Client: The target is the killer suppression protein HigA from Hyphomicrobiales: MELAFETFELRSICERRRAATAAIGQAAARELEQRLADLVASDDVEMLSTLFPGEILDRTPTERSIRLQAGYDIIFCASHVKTPKLPCGATDWANVSRIRITGIEPVHG

The starting nanobody, numbered sequentially, is: DVQLVESGGGLVQPGGSLRLSCAASESLSPSKAMAWYRQGPGEQRELVAVIFTLDTIGYADSVKGRFTISRDNAKNMVYLLMSNLRPEDTAVYYCNRSSKGPWGQGTQVTVSS

Predicted starting complex, target first:
């Protein structure tokens, strides 16, 4: 799966361990690195969703998140030139092979 | 273009063990995940186990603790060691990199008294 990043800052956090640690702490940075490697290794999001139930969450019809145990959500959307869609207009995740990281947010609670 | 050939299936008694093998027709990138799926009689194909590039390994709840996935990159092989087999494990087993095929012929595992 191919990854893109909404901003230069998100790219830096996702690609550089020191930047990730500064932004979200060491535990979350390690989890982030591992989950991003798993995404790159996978040909589709459904493999990860099946394997890690409760970690891949639907947020909106077009956005999903990966919930890290260290208390952060990694938010992403499909990043195709023409995004695969279901008849209802929601993203057809089974056919998504390119995603863009759009945010990293602390989990409230 | 990569062809995956499953082998090692057979007939075993409940509580028995089998090791399934997945041979790739060309070198598999060590950065790509590999998975085992199975399809029982009249059932949909389901994910059984996955091995990722950082040794992240996941199992379906139904096989957790009984099945072990591993890979040997030097031999372009992925394995599924199945222990304490149950009749419910009877299925055709497939290896793949994706949930969307193409699928090989698979290897039949039958657990029966």
């Amino acid at each position: 799966m191919e990854l893109a990043f909404e901003t230069f800052e998100l790219r830096s956090i996702c690609e550089r361990r020191r930047a990730a640690t500064a932004a979200i702490g060491q535990a979350a940075a390690r989890e982030l690195e591992q989950r991003l490697a798993d995404l790159v290794a996978s040909d589709d999001v459904e493999m990860l969703s099946t394997l890690f139930p409760g970690e891949i969450l639907d947020r909106t019809p077009t956005e999903r998140s990966i919930r890290l145990q260290a208390g952060y959500d990694i938010i992403f959307c499909a990043s195709h030139v023409k995004t695969p869609k279901l008849p209802c207009g929601a993203t057809d995740w089974a056919n998504v092979s390119r995603i863009r990281i759009t945010g990293i947010e602390p989990v409230h609670g | 273009d990569v062809q995956l050939v499953e082998s090692g299936g057979g007939l075993v008694q409940p509580g028995g063990s089998l090791r399934l093998s997945c041979a790739a027709s060309e070198s598999l990138s060590p950065s790509k995940a590999m998975a085992w799926y199975r399809q029982g009689p009249g059932e949909q194909r389901e994910l059984v186990a996955v091995i990722f590039t950082l040794d992240t390994i996941g199992y379906a709840d139904s096989v957790k603790g009984r099945f072990t996935i591993s890979r040997d990159n030097a031999k372009n092989m992925v394995y599924l060691l199945m222990s304490n087999l149950r009749p419910e494990d009877t299925a055709v087993y497939y290896c793949n990199r994706s949930s969307k095929g193409p699928w090989g012929q698979g290897t039949q595992v039958t657990v029966s008294s």

Consultant: Every structure and change in binding discussed here is computed, and none is measured.

Client: In the first round, do the binder replacements Y59R and R97K sacrifice binding strength?

Consultant: No, predicted strength is preserved. Position 59 in CDR2 only grazes target L51, as tyrosine or arginine. R97 in CDR3 lightly touches target D43 and M47, while lysine makes no lasting contact, so there seems little to lose. The starting design remains our reference, the best so far.

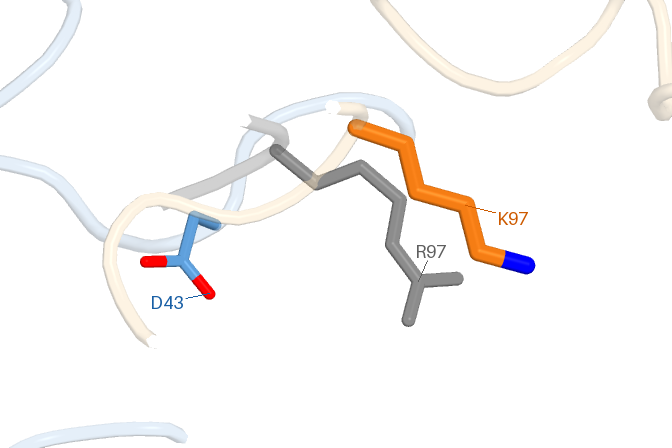
R97K near target D43, with the old side chain gray, the new one orange and target residues blue. Throughout, dashed lines are the polar contacts of just the one model drawn; only those that persist from model to model count as bonds in the text.

Client: Can V50T with S99R be regarded as beneficial for engaging the target?

Consultant: Yes, the pair is predicted to be beneficial and becomes the reference. In CDR3, S99 hydrogen-bonds to target D44; the longer, positive arginine forms a salt bridge there and hydrogen-bonds to the backbone of target A94. In CDR2, V50 rests against target M47 and L51, and threonine keeps only L51. Arginine is the likelier contributor, though neither replacement is tested alone.

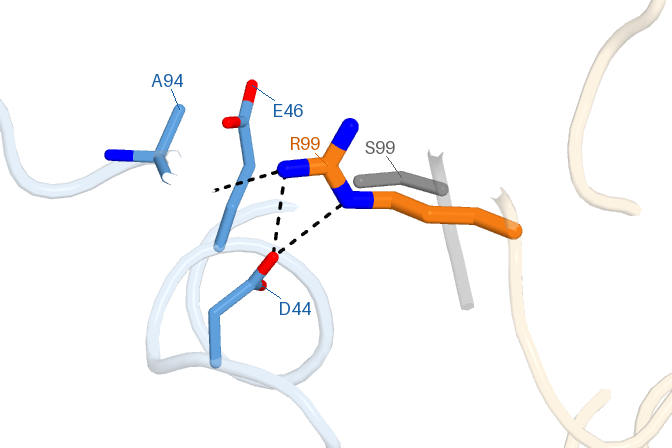
S99R with target D44, E46 and A94.

Client: Were the binder to carry T56I and I57N, how would it fare?

Consultant: Likely worse than the reference. T56 in CDR2 hydrogen-bonds to target Q34 and D38 and lies against target D38 and F52, which I57 just brushes. The variant cannot be placed reliably, so its contacts are unknown. Isoleucine lacks threonine's hydroxyl, which may matter in this pose.

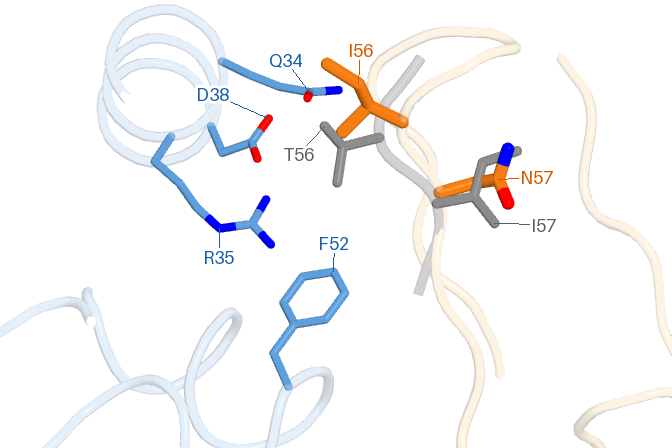
T56I and I57N laid onto the earlier pose, with target Q34, R35, D38 and F52.

Client: Do T53S and L54E sacrifice binding strength?

Consultant: Yes, strength is predicted to drop, and no dependable pose emerges. In the reference's CDR2, T53 skims target A37 and A41, and L54 sits against target A37. Glutamate would bring a negative charge near target E33 and D38, a plausible penalty, but serine's share is unknown.

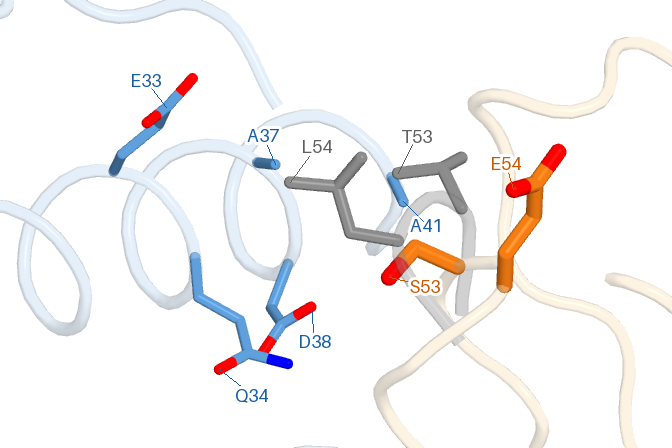
L54E and T53S laid onto the earlier pose, with target E33, Q34, A37, D38 and A41.

Client: Can I57V with Y59F be considered beneficial?

Consultant: No, the pair is predicted to be inconsequential, so the reference stands. Before and after, binder position 57 grazes target F52 and position 59 grazes target L51. Trimming a methyl and a hydroxyl at the fringe apparently costs little.

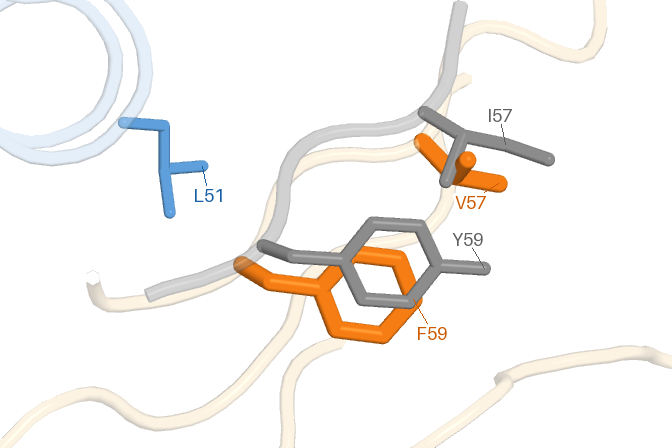
Y59F and I57V with target L51.

Client: How would a binder carrying K32L and L54V fare?

Consultant: Likely far worse than the reference. Leucine cannot form the salt bridge that K32 in CDR1 makes with target D43, and valine has less reach toward target A37 than L54. With no reliable pose, I cannot apportion the loss.

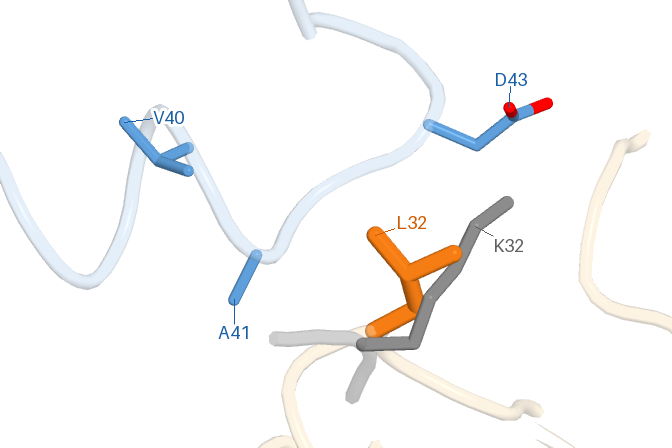
K32L with target V40, A41 and D43.

Client: Do S31V and R99Y give up binding strength?

Consultant: Yes, predicted strength falls, and the placement becomes uncertain. S31 in CDR1 hardly meets target V40 and A41, whereas R99 holds target D44 and the A94 backbone. Uncharged tyrosine cannot make that salt bridge, which I suspect is the larger problem.

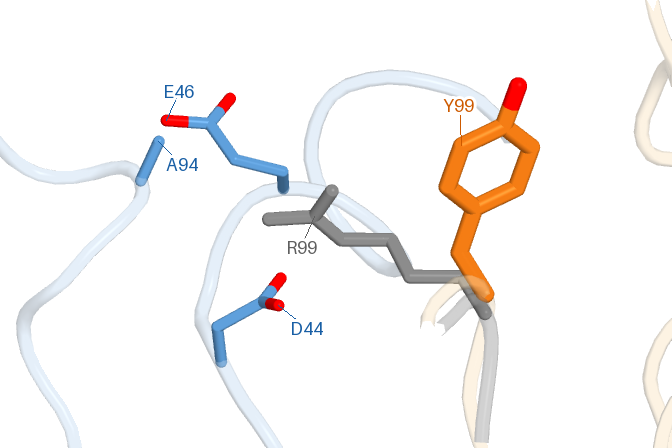
R99Y with target D44, E46 and A94.

Client: Can A33G with T53D be regarded as beneficial?

Consultant: No, the pair is predicted to be strongly detrimental, with no convincing pose. A33 in CDR1 nestles against target A41, and their backbones share a hydrogen bond. Glycine removes the methyl and loosens the backbone, while aspartate puts a charge where T53 skims the nonpolar target A37 and A41. Either could be costly.

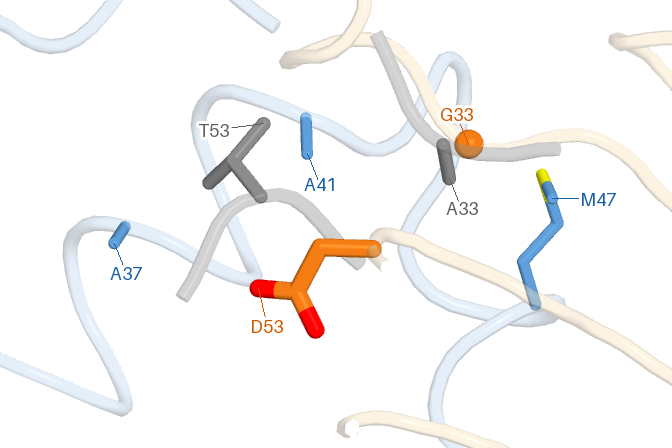
A33G and T53D with target A37, A41 and M47.

Client: Were the binder to carry T56Y and Y59S, how would it compare?

Consultant: Likely far worse than the reference, and its position is unresolved. A bulky ring may not fit where T56 meets target Q34, D38 and F52. Y59 only grazes target L51 and has tolerated other side chains, so I suspect position 56, without being able to clear the serine.

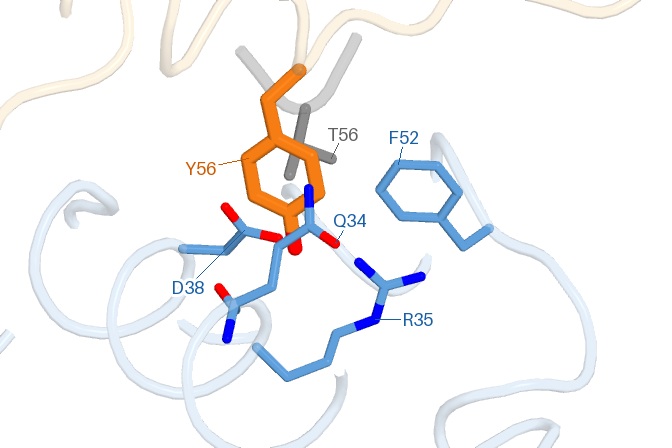
T56Y laid onto the earlier pose, with target Q34, R35, D38 and F52.

Client: Do K32L and F52L sacrifice binding strength?

Consultant: No, predicted strength improves greatly, giving a new reference with a shifted pose. Binder F52 in CDR2 lies against target D38, M47, L48, L51 and F52; the smaller leucine settles against target A41. Binder L32 merely brushes target V40 and A41, giving up lysine's salt bridge to target D43, but binder R97 now makes one.

Binder R99 also gains packing against target A94, and framework L47 against target E46. Binder A33, L47 and L54 lose their packing against target A41, L51 and A37, respectively. Since K32L fares badly alongside L54V, its effect seems to depend on its partner. Perhaps removing the ring lets the binder reseat.

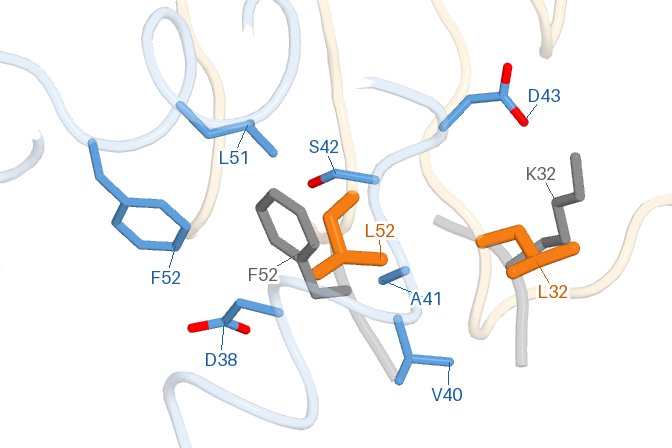
F52L and K32L with target D38, V40, A41, S42, D43, L51 and F52.

Client: Can S31K with I57V be counted as beneficial?

Consultant: Yes, the pair is predicted to be beneficial and is carried forward. The contacts do not explain why: binder position 31 still just touches target A41, and position 57 target L51. Lysine might offer longer-range attraction to this acidic surface, but that is conjecture.

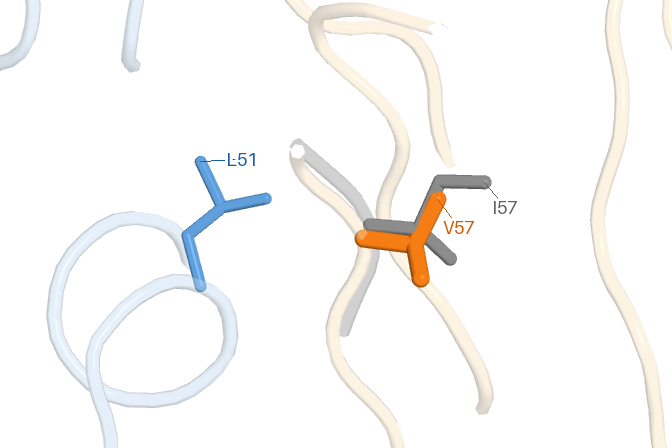
I57V with target L51.

Client: How would the binder fare with T56I and S98R?

Consultant: Likely far worse than the reference. T56 now lies against target F52, and isoleucine adds target L51. In CDR3, S98 hydrogen-bonds to target D43, while arginine only presses against it, without a salt bridge. Binder R99 gains a backbone hydrogen bond to target D43, but K100 loses its bond to target S97. I infer that the large arginine disturbs the loop's fit despite its complementary charge.

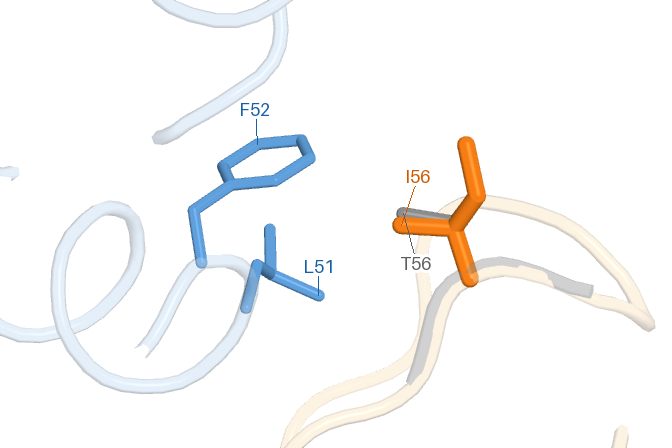
T56I with target L51 and F52.

Client: Do L32T and G58N sacrifice binding strength?

Consultant: Yes, a large loss is predicted, with no trustworthy pose. L32 grazes target V40 and A41, and G58 in CDR2 grazes target T50 and L51, so the contacts explain little. Threonine is less hydrophobic than leucine, and glycine's site may lack room for a side chain.

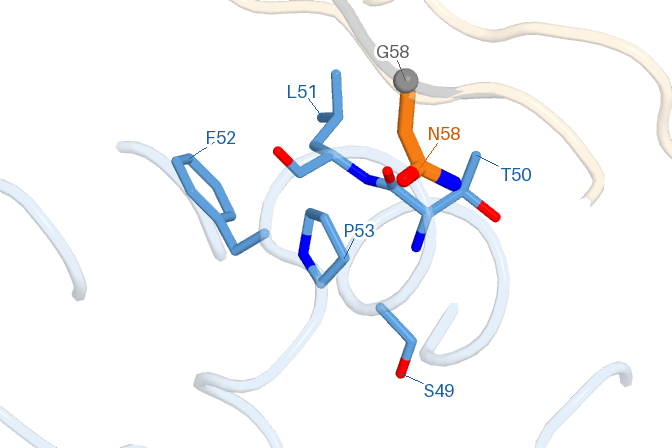
G58N laid onto the earlier pose, with target S49, T50, L51, F52 and P53.

Client: Can L52K with G58E be regarded as beneficial?

Consultant: No, the pair is expected to be strongly detrimental, and the binder again finds no clear placement. L52 sits against target A41 and L51, a nonpolar patch ill suited to lysine's charge. Glutamate might also crowd target T50 and L51. Both replacements of G58 accompany large losses, although neither is isolated.

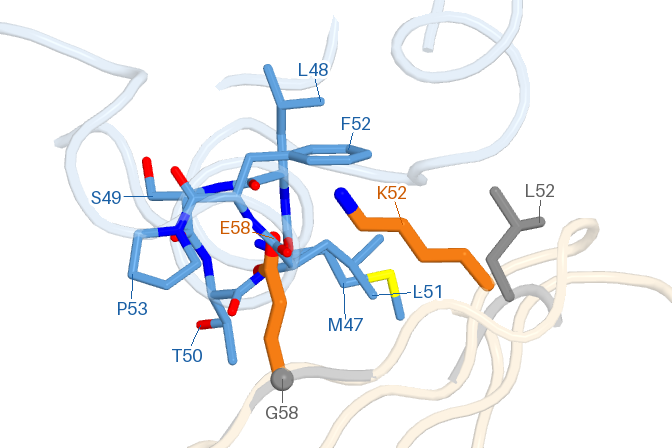
L52K and G58E laid onto the earlier pose, with target M47 through P53.

Client: Were the binder to carry T56I and V57N, how would it fare?

Consultant: Likely better than the reference, which it replaces. Isoleucine extends position 56's contact from target F52 to target L51 as well. N57 lightly touches target T50 besides the L51 that valine grazes, and binder T50 gains packing against target T50.

The same I56 and N57 fare worse in round three, where T56 has hydrogen bonds to lose. After the shift its partner is nonpolar, which plausibly suits isoleucine. This result also points toward S98R as the trouble in round twelve, though position 57 differs too.

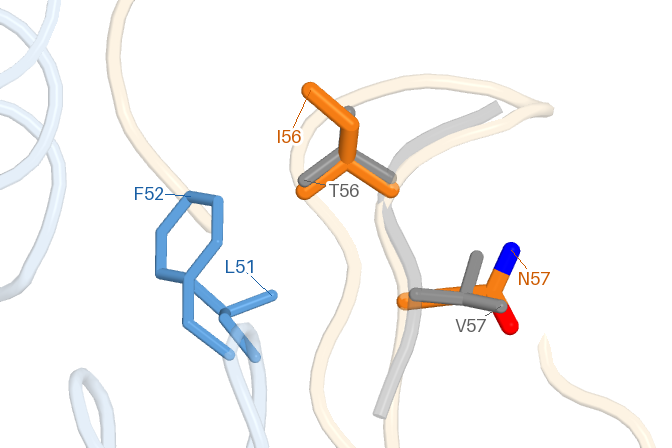
T56I and V57N with target L51 and F52.

Client: Do L32I and Y59K sacrifice binding strength?

Consultant: No, predicted strength is preserved, and the reference stays. Isoleucine brushes target V40 and A41 just as leucine does, and binder position 59 grazes target T50 with either side chain.

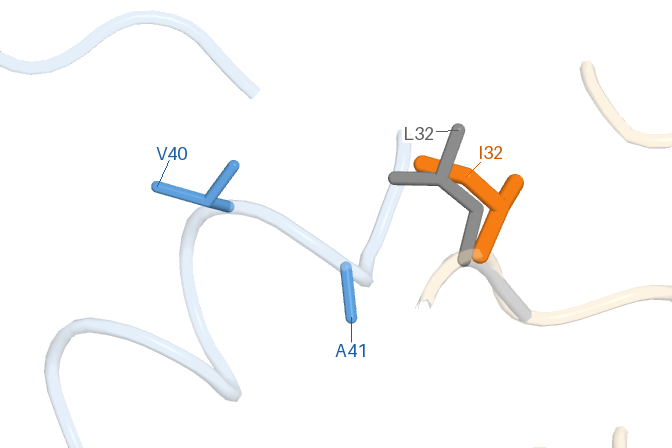
L32I with target V40 and A41.

Client: Which design comes out best overall?

Consultant: The one from round fifteen, carrying S31K, K32L, V50T, F52L, T56I, I57N and S99R. It is predicted to bind far better than the start, with a confidently modelled interface.

Its sequence is: DVQLVESGGGLVQPGGSLRLSCAASESLSPKLAMAWYRQGPGEQRELVATILTLDINGYADSVKGRFTISRDNAKNMVYLLMSNLRPEDTAVYYCNRSRKGPWGQGTQVTVSS

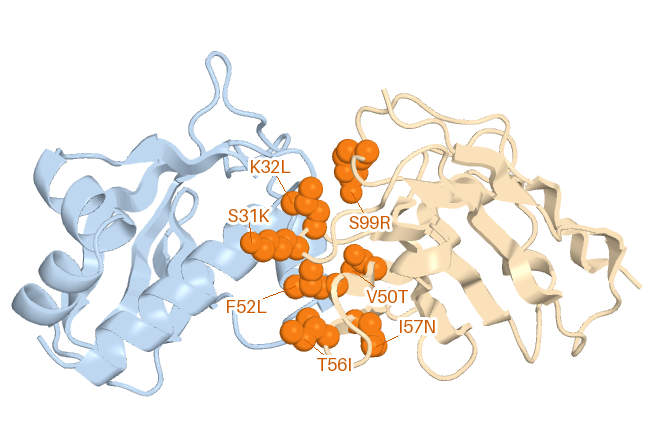
The final complex, with the target pale blue, the binder pale orange and side chains differing from the start as orange spheres.

Client: What does this target want from a binder?

Consultant: The predictions favor polar anchors in CDR3 for its loops and acidic residues. Long, positive R99 forms salt bridges with target D44 and E46 and holds A94. Small S98 hydrogen-bonds to target D43, and K100 to target S97.

For the helical surface, they favor moderately sized, mostly nonpolar side chains: binder L52 against target A41, I56 against target L51 and F52, T50 against target M47, T50 and L51, and L47 against target E46 and T50. Binder A33 supplies a backbone hydrogen bond to target A41. In this pose, leucine or isoleucine suits binder position 32, while 59 seems permissive.

With the caveat that replacements come in pairs, the predictions argue against acidic residues at binder positions 53 and 54, a charge at 52, tyrosine at 56 or 99, arginine at 98, and giving up A33 or G58. They also favor revisiting a replacement once the pose shifts, because the same side chain may then meet different neighbors.